# Mutating an antibody Fv against a winged helix-turn-helix protein

Target, a winged helix-turn-helix domain-containing protein: MSNCETKVLSALKKGMRVTRKTAIQRGWCENLTATISDLRSKGYPIDTVTAKLPEGGSYTRYRLNQAAAS

Starting Fv: VH: QVQLVQSGAEVKETGESLNISCKVSGNSFTDYDISWVRQMPGNGLEWMGRIDPGKNNINYRPSFQGHVTISADKSTSTAYLQWRSLKASDTAMYYCAREGPIGSSSSYTFDPFDIWGQGTMVTVSS VL: EIVMTQSPLTLPVTPGAPASISCRSSQSLVDDDGNNDLDWYLQKPGQSPQLLIYLASKRYSGVPDRFSGSGSGTDFTLKISRVEAEDVGVYYCMQPMSYPDFGQGTRLEIK

In silico complex, binder last:
Amino acid sequence: MSNCETKVLSALKKGMRVTRKTAIQRGWCENLTATISDLRSKGYPIDTVTAKLPEGGSYTRYRLNQAAAS
Amino acid sequence: QVQLVQSGAEVKETGESLNISCKVSGNSFTDYDISWVRQMPGNGLEWMGRIDPGKNNINYRPSFQGHVTISADKSTSTAYLQWRSLKASDTAMYYCAREGPIGSSSSYTFDPFDIWGQGTMVTVSS
Amino acid sequence: EIVMTQSPLTLPVTPGAPASISCRSSQSLVDDDGNNDLDWYLQKPGQSPQLLIYLASKRYSGVPDRFSGSGSGTDFTLKISRVEAEDVGVYYCMQPMSYPDFGQGTRLEIK
Repeated sequence: MSNCETKVLSALKKGMRVTRKTAIQRGWCENLTATISDLRSKGYPIDTVTAKLPEGGSYTRYRLNQAAAS
Repeated sequence: QVQLVQSGAEVKETGESLNISCKVSGNSFTDYDISWVRQMPGNGLEWMGRIDPGKNNINYRPSFQGHVTISADKSTSTAYLQWRSLKASDTAMYYCAREGPIGSSSSYTFDPFDIWGQGTMVTVSS
Repeated sequence: EIVMTQSPLTLPVTPGAPASISCRSSQSLVDDDGNNDLDWYLQKPGQSPQLLIYLASKRYSGVPDRFSGSGSGTDFTLKISRVEAEDVGVYYCMQPMSYPDFGQGTRLEIK
């Protein structure tokens, strides 16, 4: 697993918000979408969440889903 | 206008199963996450886990994963907390709480718990 | 897990006097947007918890303005400018940046 994948997965397991801004600001990686795709291909159950901003618009974050073993 | 109404108090024995409920009225059930919070006798509050009923996305605090099951039924607007085998240490008050739409910053990982159920007391004797 | 430490654990107060409750976190609660992610709840005797303050300093709807929150980083304070009998109960701080962690609670009592 890459260093970026490890950092992203660790944050998801702690219930932290993981967004593109998070990954860039913390120096994890610049292409979070690709990192999430790679983690999903390895079997990690990660959901995409679209959240509305109070001022309008939206942003994307990711959450681990612990509902069921696949 | 929004209410979270929990099922009634339970008196159980160790090893029994239990399913307690939290019925949501006054808003769209699938729009807001529902969390479960434990309060052991004489102790503080402890977050256990949450569910996004719209996506069936579930998270558990690691210490509760495998010990309880969180679920939801969209047709009845009800969230559930379930044990397969109760322990005496499960004796506690259990609350459900909604993550509310308080117009907060986009940075929130968990929105504030703005509406709480009335609590379900669970007593487990050995 | 972020450890949330409150002081004092018990706070006896004369009616009409000010009260101050401290909450310290084991990690910074400053989020990616620069906000301080710290919430305060009150649990009155025999009742469910109720939200008082969010984002360290914003009062929830219907909360009297005698309640105020302040602080940043790891150190936060809840103040009641003039304690009333209805304010008795247990006050909890909570971090919402990850799986939530509550402080151990501060019991406010009228002496």

The site spanned a basic stretch from K13 to R26 and a strand region from D47 to A67. Binder residues carry H: (heavy) or L: (light) and are numbered sequentially along each chain; target residues have no prefix. All structures and binding effects here were computed by a prediction model, not measured at the bench.

## CDR-H2 and the light-chain loops

Trial 1 combined N to D at position H:57 with N to G at position H:59. H:N57 had hydrogen-bonded to D47 and rested against R63 and N65, while H:N59 had bonded to the L64 backbone. The calculation strongly disfavored the pair. No reliable pose emerged; repulsion from D47 or loss of the L64 bond could have been responsible.

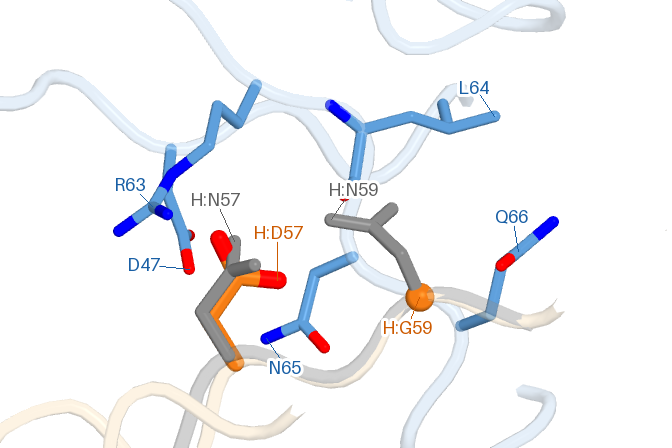
H:N57 to D and H:N59 to G, overlaid on the earlier pose near D47 and R63 to Q66, with old side chains gray, new ones orange and target residues blue. Dashes in these pictures mark polar contacts in a single prediction; a bond that most other predictions lack is treated as absent in the text.

Trial 2 changed D to L at position L:33, which had formed a salt bridge with K21. This was predicted to weaken binding greatly. The Fv could not be placed with confidence, suggesting that the charge pair was an anchor.

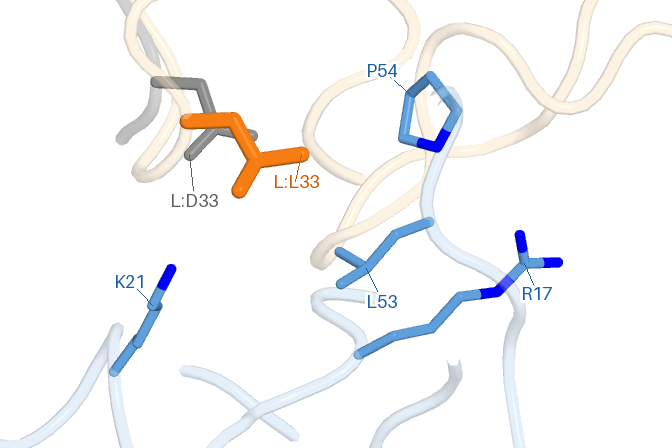
L:D33 to L, with R17, K21, L53 and P54.

Trial 3 paired S to T at position L:98 with Y to A at position L:99. The serine had grazed K14 to M16; the tyrosine had covered K13 to G15 and shared a backbone hydrogen bond with K14. The mutations were expected to hurt badly. The pose became uncertain, perhaps through lost ring packing, though neither mutation was tested alone.

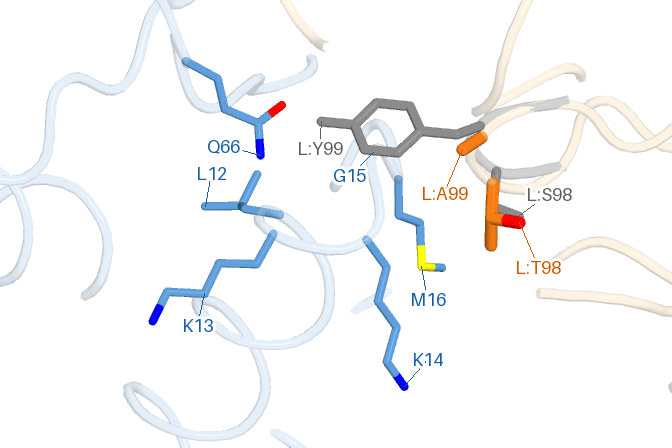
L:S98 to T and L:Y99 to A, beside L12 to M16.

Trial 4 changed Y to F at position L:99, the ring over K13 to G15. The calculation favored it, and it became the baseline. L:F99 kept the K14 backbone bond and lay against K14 and G15, so the hydroxyl appeared dispensable.

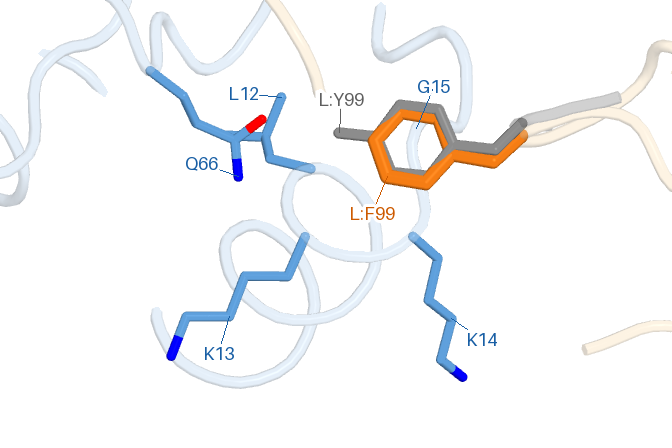
L:Y99 to F, beside L12 to G15.

## Around G15, R17 and R63

Trial 5 changed Y to I at position H:108, whose backbone had hydrogen-bonded to R61. It was predicted to diminish binding. Isoleucine only brushed R17 and R61, and H:S106 lost its bond to Y59; the branched side chain may have shifted the loop.

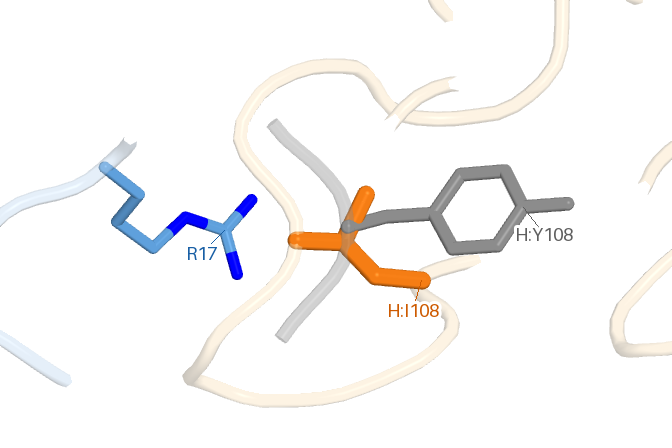
H:Y108 to I, near R17.

Trial 6 changed R to P at position H:50, which had leaned on R63 despite their like charges. The mutation was disfavored. Proline made no lasting contact, and H:T109 lost its packing against M16 and R17, although H:D33 and H:E99 gained salt bridges to R17. That rearrangement possibly outweighed any relief from repulsion.

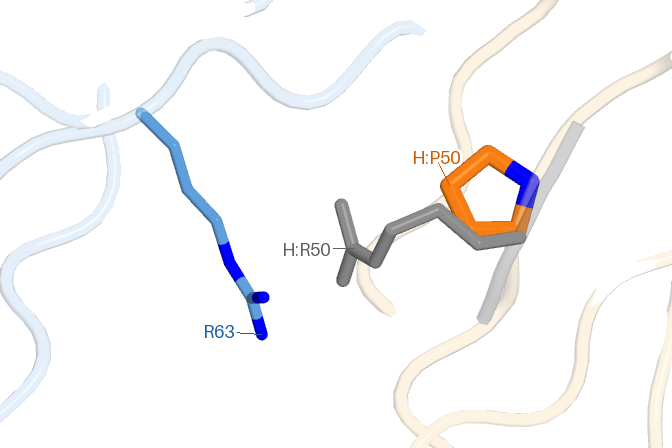
H:R50 to P, near R63.

Trial 7 changed T to S at position H:109, which had touched M16 and R17 and hydrogen-bonded to R61 and the R17 backbone. It was expected to help and joined the baseline. Serine kept the packing and bonded to the G15 backbone instead, perhaps fitting more easily without the methyl group.

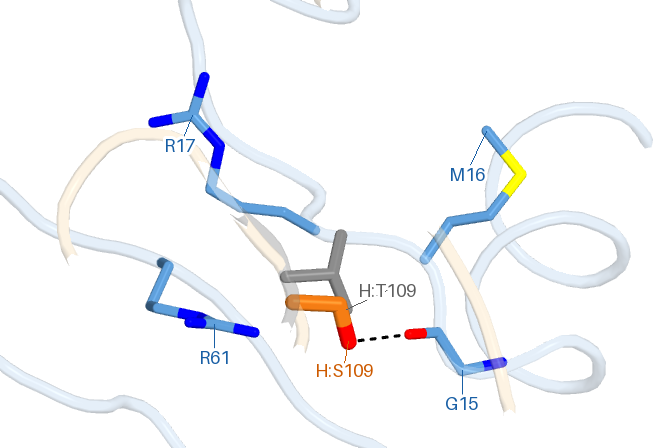
H:T109 to S, with G15, M16, R17 and R61.

Trial 8 changed S to D at position L:98, on the fringe of K14 to M16. Predicted binding weakened sharply. Aspartate pressed against K14, but H:N57 lost packing with R63, H:Y108 its R61 bond, and L:D32 a salt bridge to R17. A larger, charged group may have displaced the Fv.

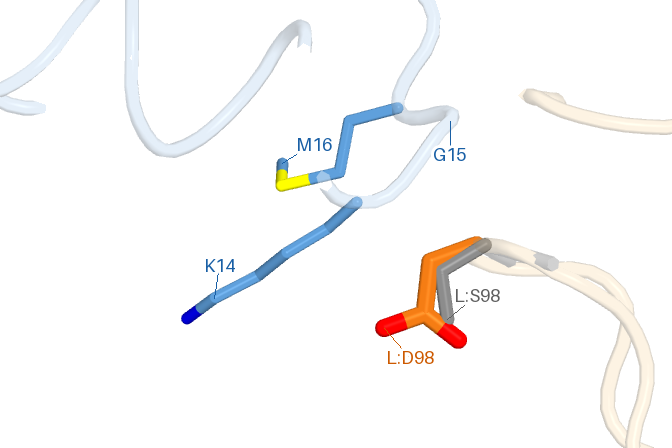
L:S98 to D, beside K14, G15 and M16.

Trial 9 combined R to H at position H:50, which had contacted R63, with S to N at position L:98, which had skimmed K14 to M16. The calculation heavily disfavored them. Histidine scarcely reached R63, asparagine settled against G15 and M16, and L:D32 again lost its R17 bridge. Either mutation could have been responsible.

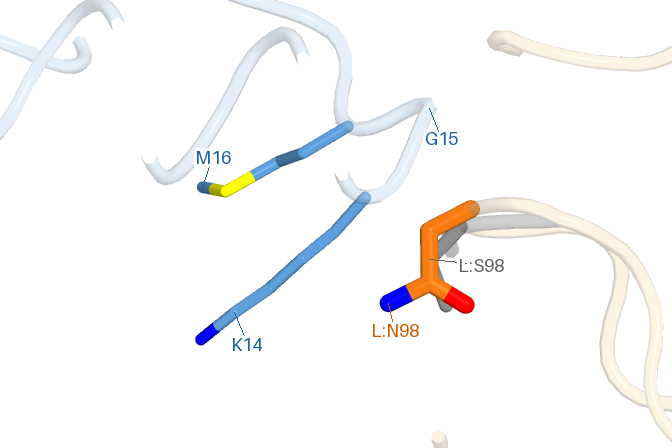
L:S98 to N, beside K14, G15 and M16.

## CDR-H3 and CDR-L1

Trial 10 changed S to G at position H:106, which had touched L53 and Y59 and bonded through its backbone to R17 and Y59. Predicted binding was essentially unchanged, and the baseline kept serine. Glycine retained only the Y59 bond, suggesting that the side chain contributed little.

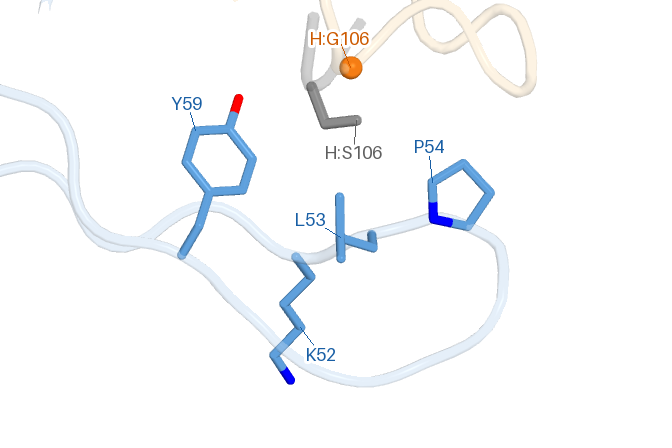
H:S106 to G, with K52, L53, P54 and Y59.

Trial 11 changed D to N at position L:32, which had salt-bridged R17 and R26 and hydrogen-bonded to T22. This was expected to hurt. Asparagine kept the T22 bond and touched Q25, but both bridges vanished, along with CDR-H3 bonds to Y59 and R61. The charge probably mattered.

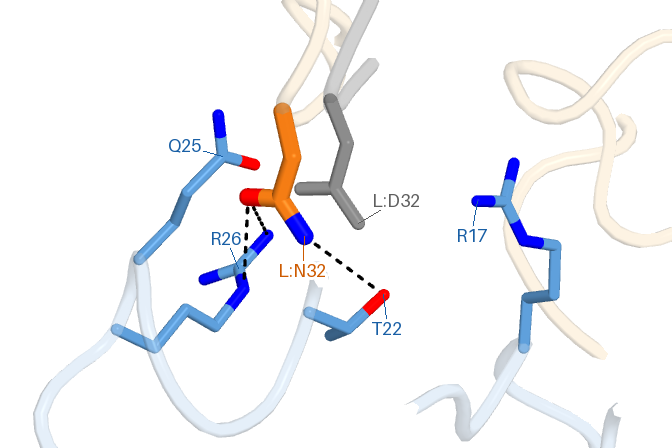
L:D32 to N, with R17, T22, Q25 and R26.

Trial 12 changed D to W at position L:32, the same partner of R17, T22 and R26. It too was predicted to diminish binding. Tryptophan bonded to T22 and spread over K21, T22 and Q25, but packing apparently could not replace charge.

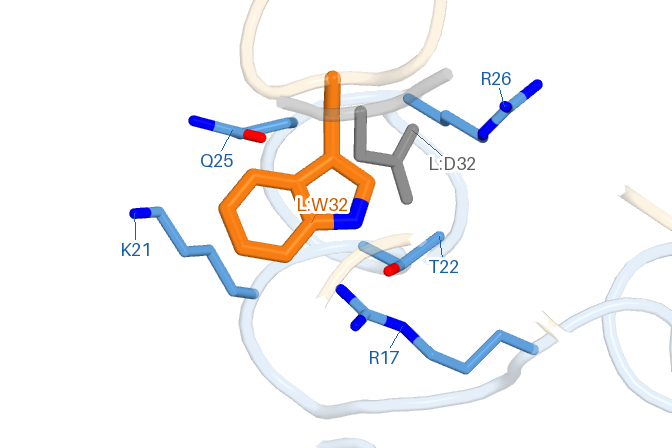
L:D32 to W, with R17, K21, T22, Q25 and R26.

## CDR-H2 and CDR-L3

Trial 13 paired D to N at position H:52, by then only grazing R63, with F to L at position L:99, which had covered K13 to G15. The pair was predicted to strengthen binding and became the baseline. H:N52, H:K55 and H:N57 now packed against V49, and H:D31 against K52, while leucine preserved the K14 and G15 contacts. A neutral amide plausibly suited nonpolar V49 better than a carboxylate did.

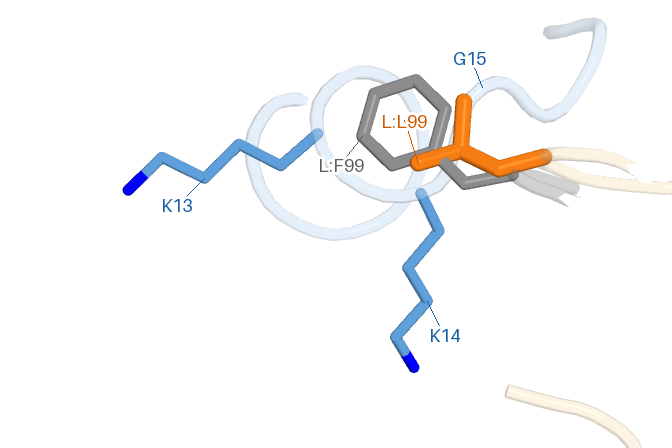
L:F99 to L, beside K13, K14 and G15.

Trial 14 combined R to D at position H:50, close to R61 and R63, with N to T at position H:59, the partner of the L64 backbone. The calculation disfavored them. H:D50 bridged R17 and R63 and H:T59 bonded to R17, but H:N57 lost its V49 and L64 contacts. The new charge pairs seemingly came at the expense of fit along the strands.

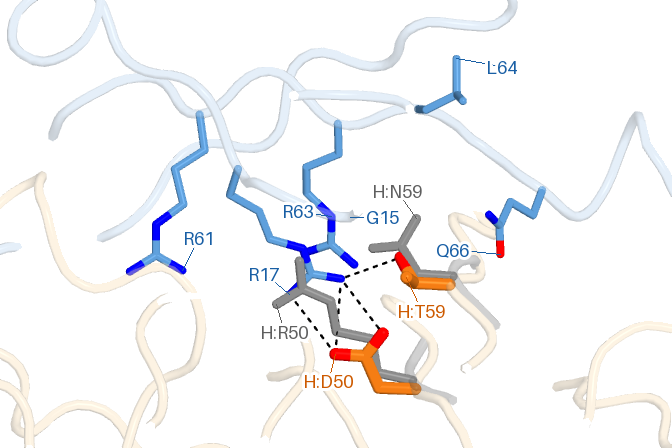
H:R50 to D and H:N59 to T, with R17, R61, R63 and L64.

Trial 15 changed N back to D at position H:52, which had rested on V49. This was predicted to weaken binding greatly. Aspartate formed a salt bridge with R63, while the V49 and K52 packing disappeared. The reversal isolated the value of H:N52; no trial showed that L:L99 helped by itself.

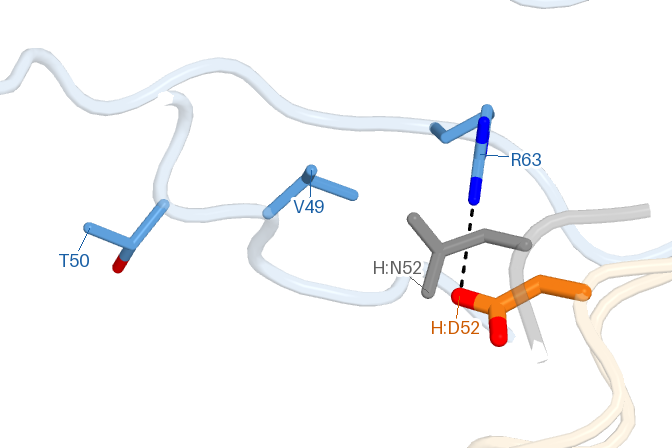
H:N52 to D, with V49, T50 and R63.

## The whole interface

The best design came from trial 13 and carried H:N52, H:S109 and L:L99. The calculation favored it far above the start and modelled its interface confidently.

Final Fv: VH: QVQLVQSGAEVKETGESLNISCKVSGNSFTDYDISWVRQMPGNGLEWMGRINPGKNNINYRPSFQGHVTISADKSTSTAYLQWRSLKASDTAMYYCAREGPIGSSSSYSFDPFDIWGQGTMVTVSS VL: EIVMTQSPLTLPVTPGAPASISCRSSQSLVDDDGNNDLDWYLQKPGQSPQLLIYLASKRYSGVPDRFSGSGSGTDFTLKISRVEAEDVGVYYCMQPMSLPDFGQGTRLEIK

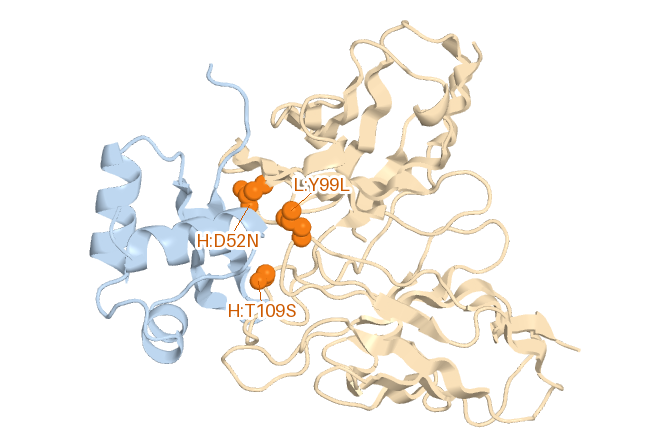
The final complex, with the target pale blue, the binder pale orange and side chains that differ from the start as orange spheres.

The predictions favored acidic residues at L:32 and L:33, facing R26 and K21, but neutral asparagine at H:52 beside V49. The best design also kept the H:D33 bridge to R63 and the hydrogen bonds from H:N56 through H:Y60 to the target's R63 to Q66 stretch. Small serines were preferred at H:109 and L:98, and a sizeable nonpolar residue at L:99 over K14 and G15.

The predictions argued against enlarging L:98 or replacing H:Y108, H:R50 or the asparagines at H:57 and H:59, although those asparagines were only changed in combinations. They also argued against adding acids simply because the target is basic: at H:50 and H:52, new salt bridges came with lost packing and weaker predicted binding.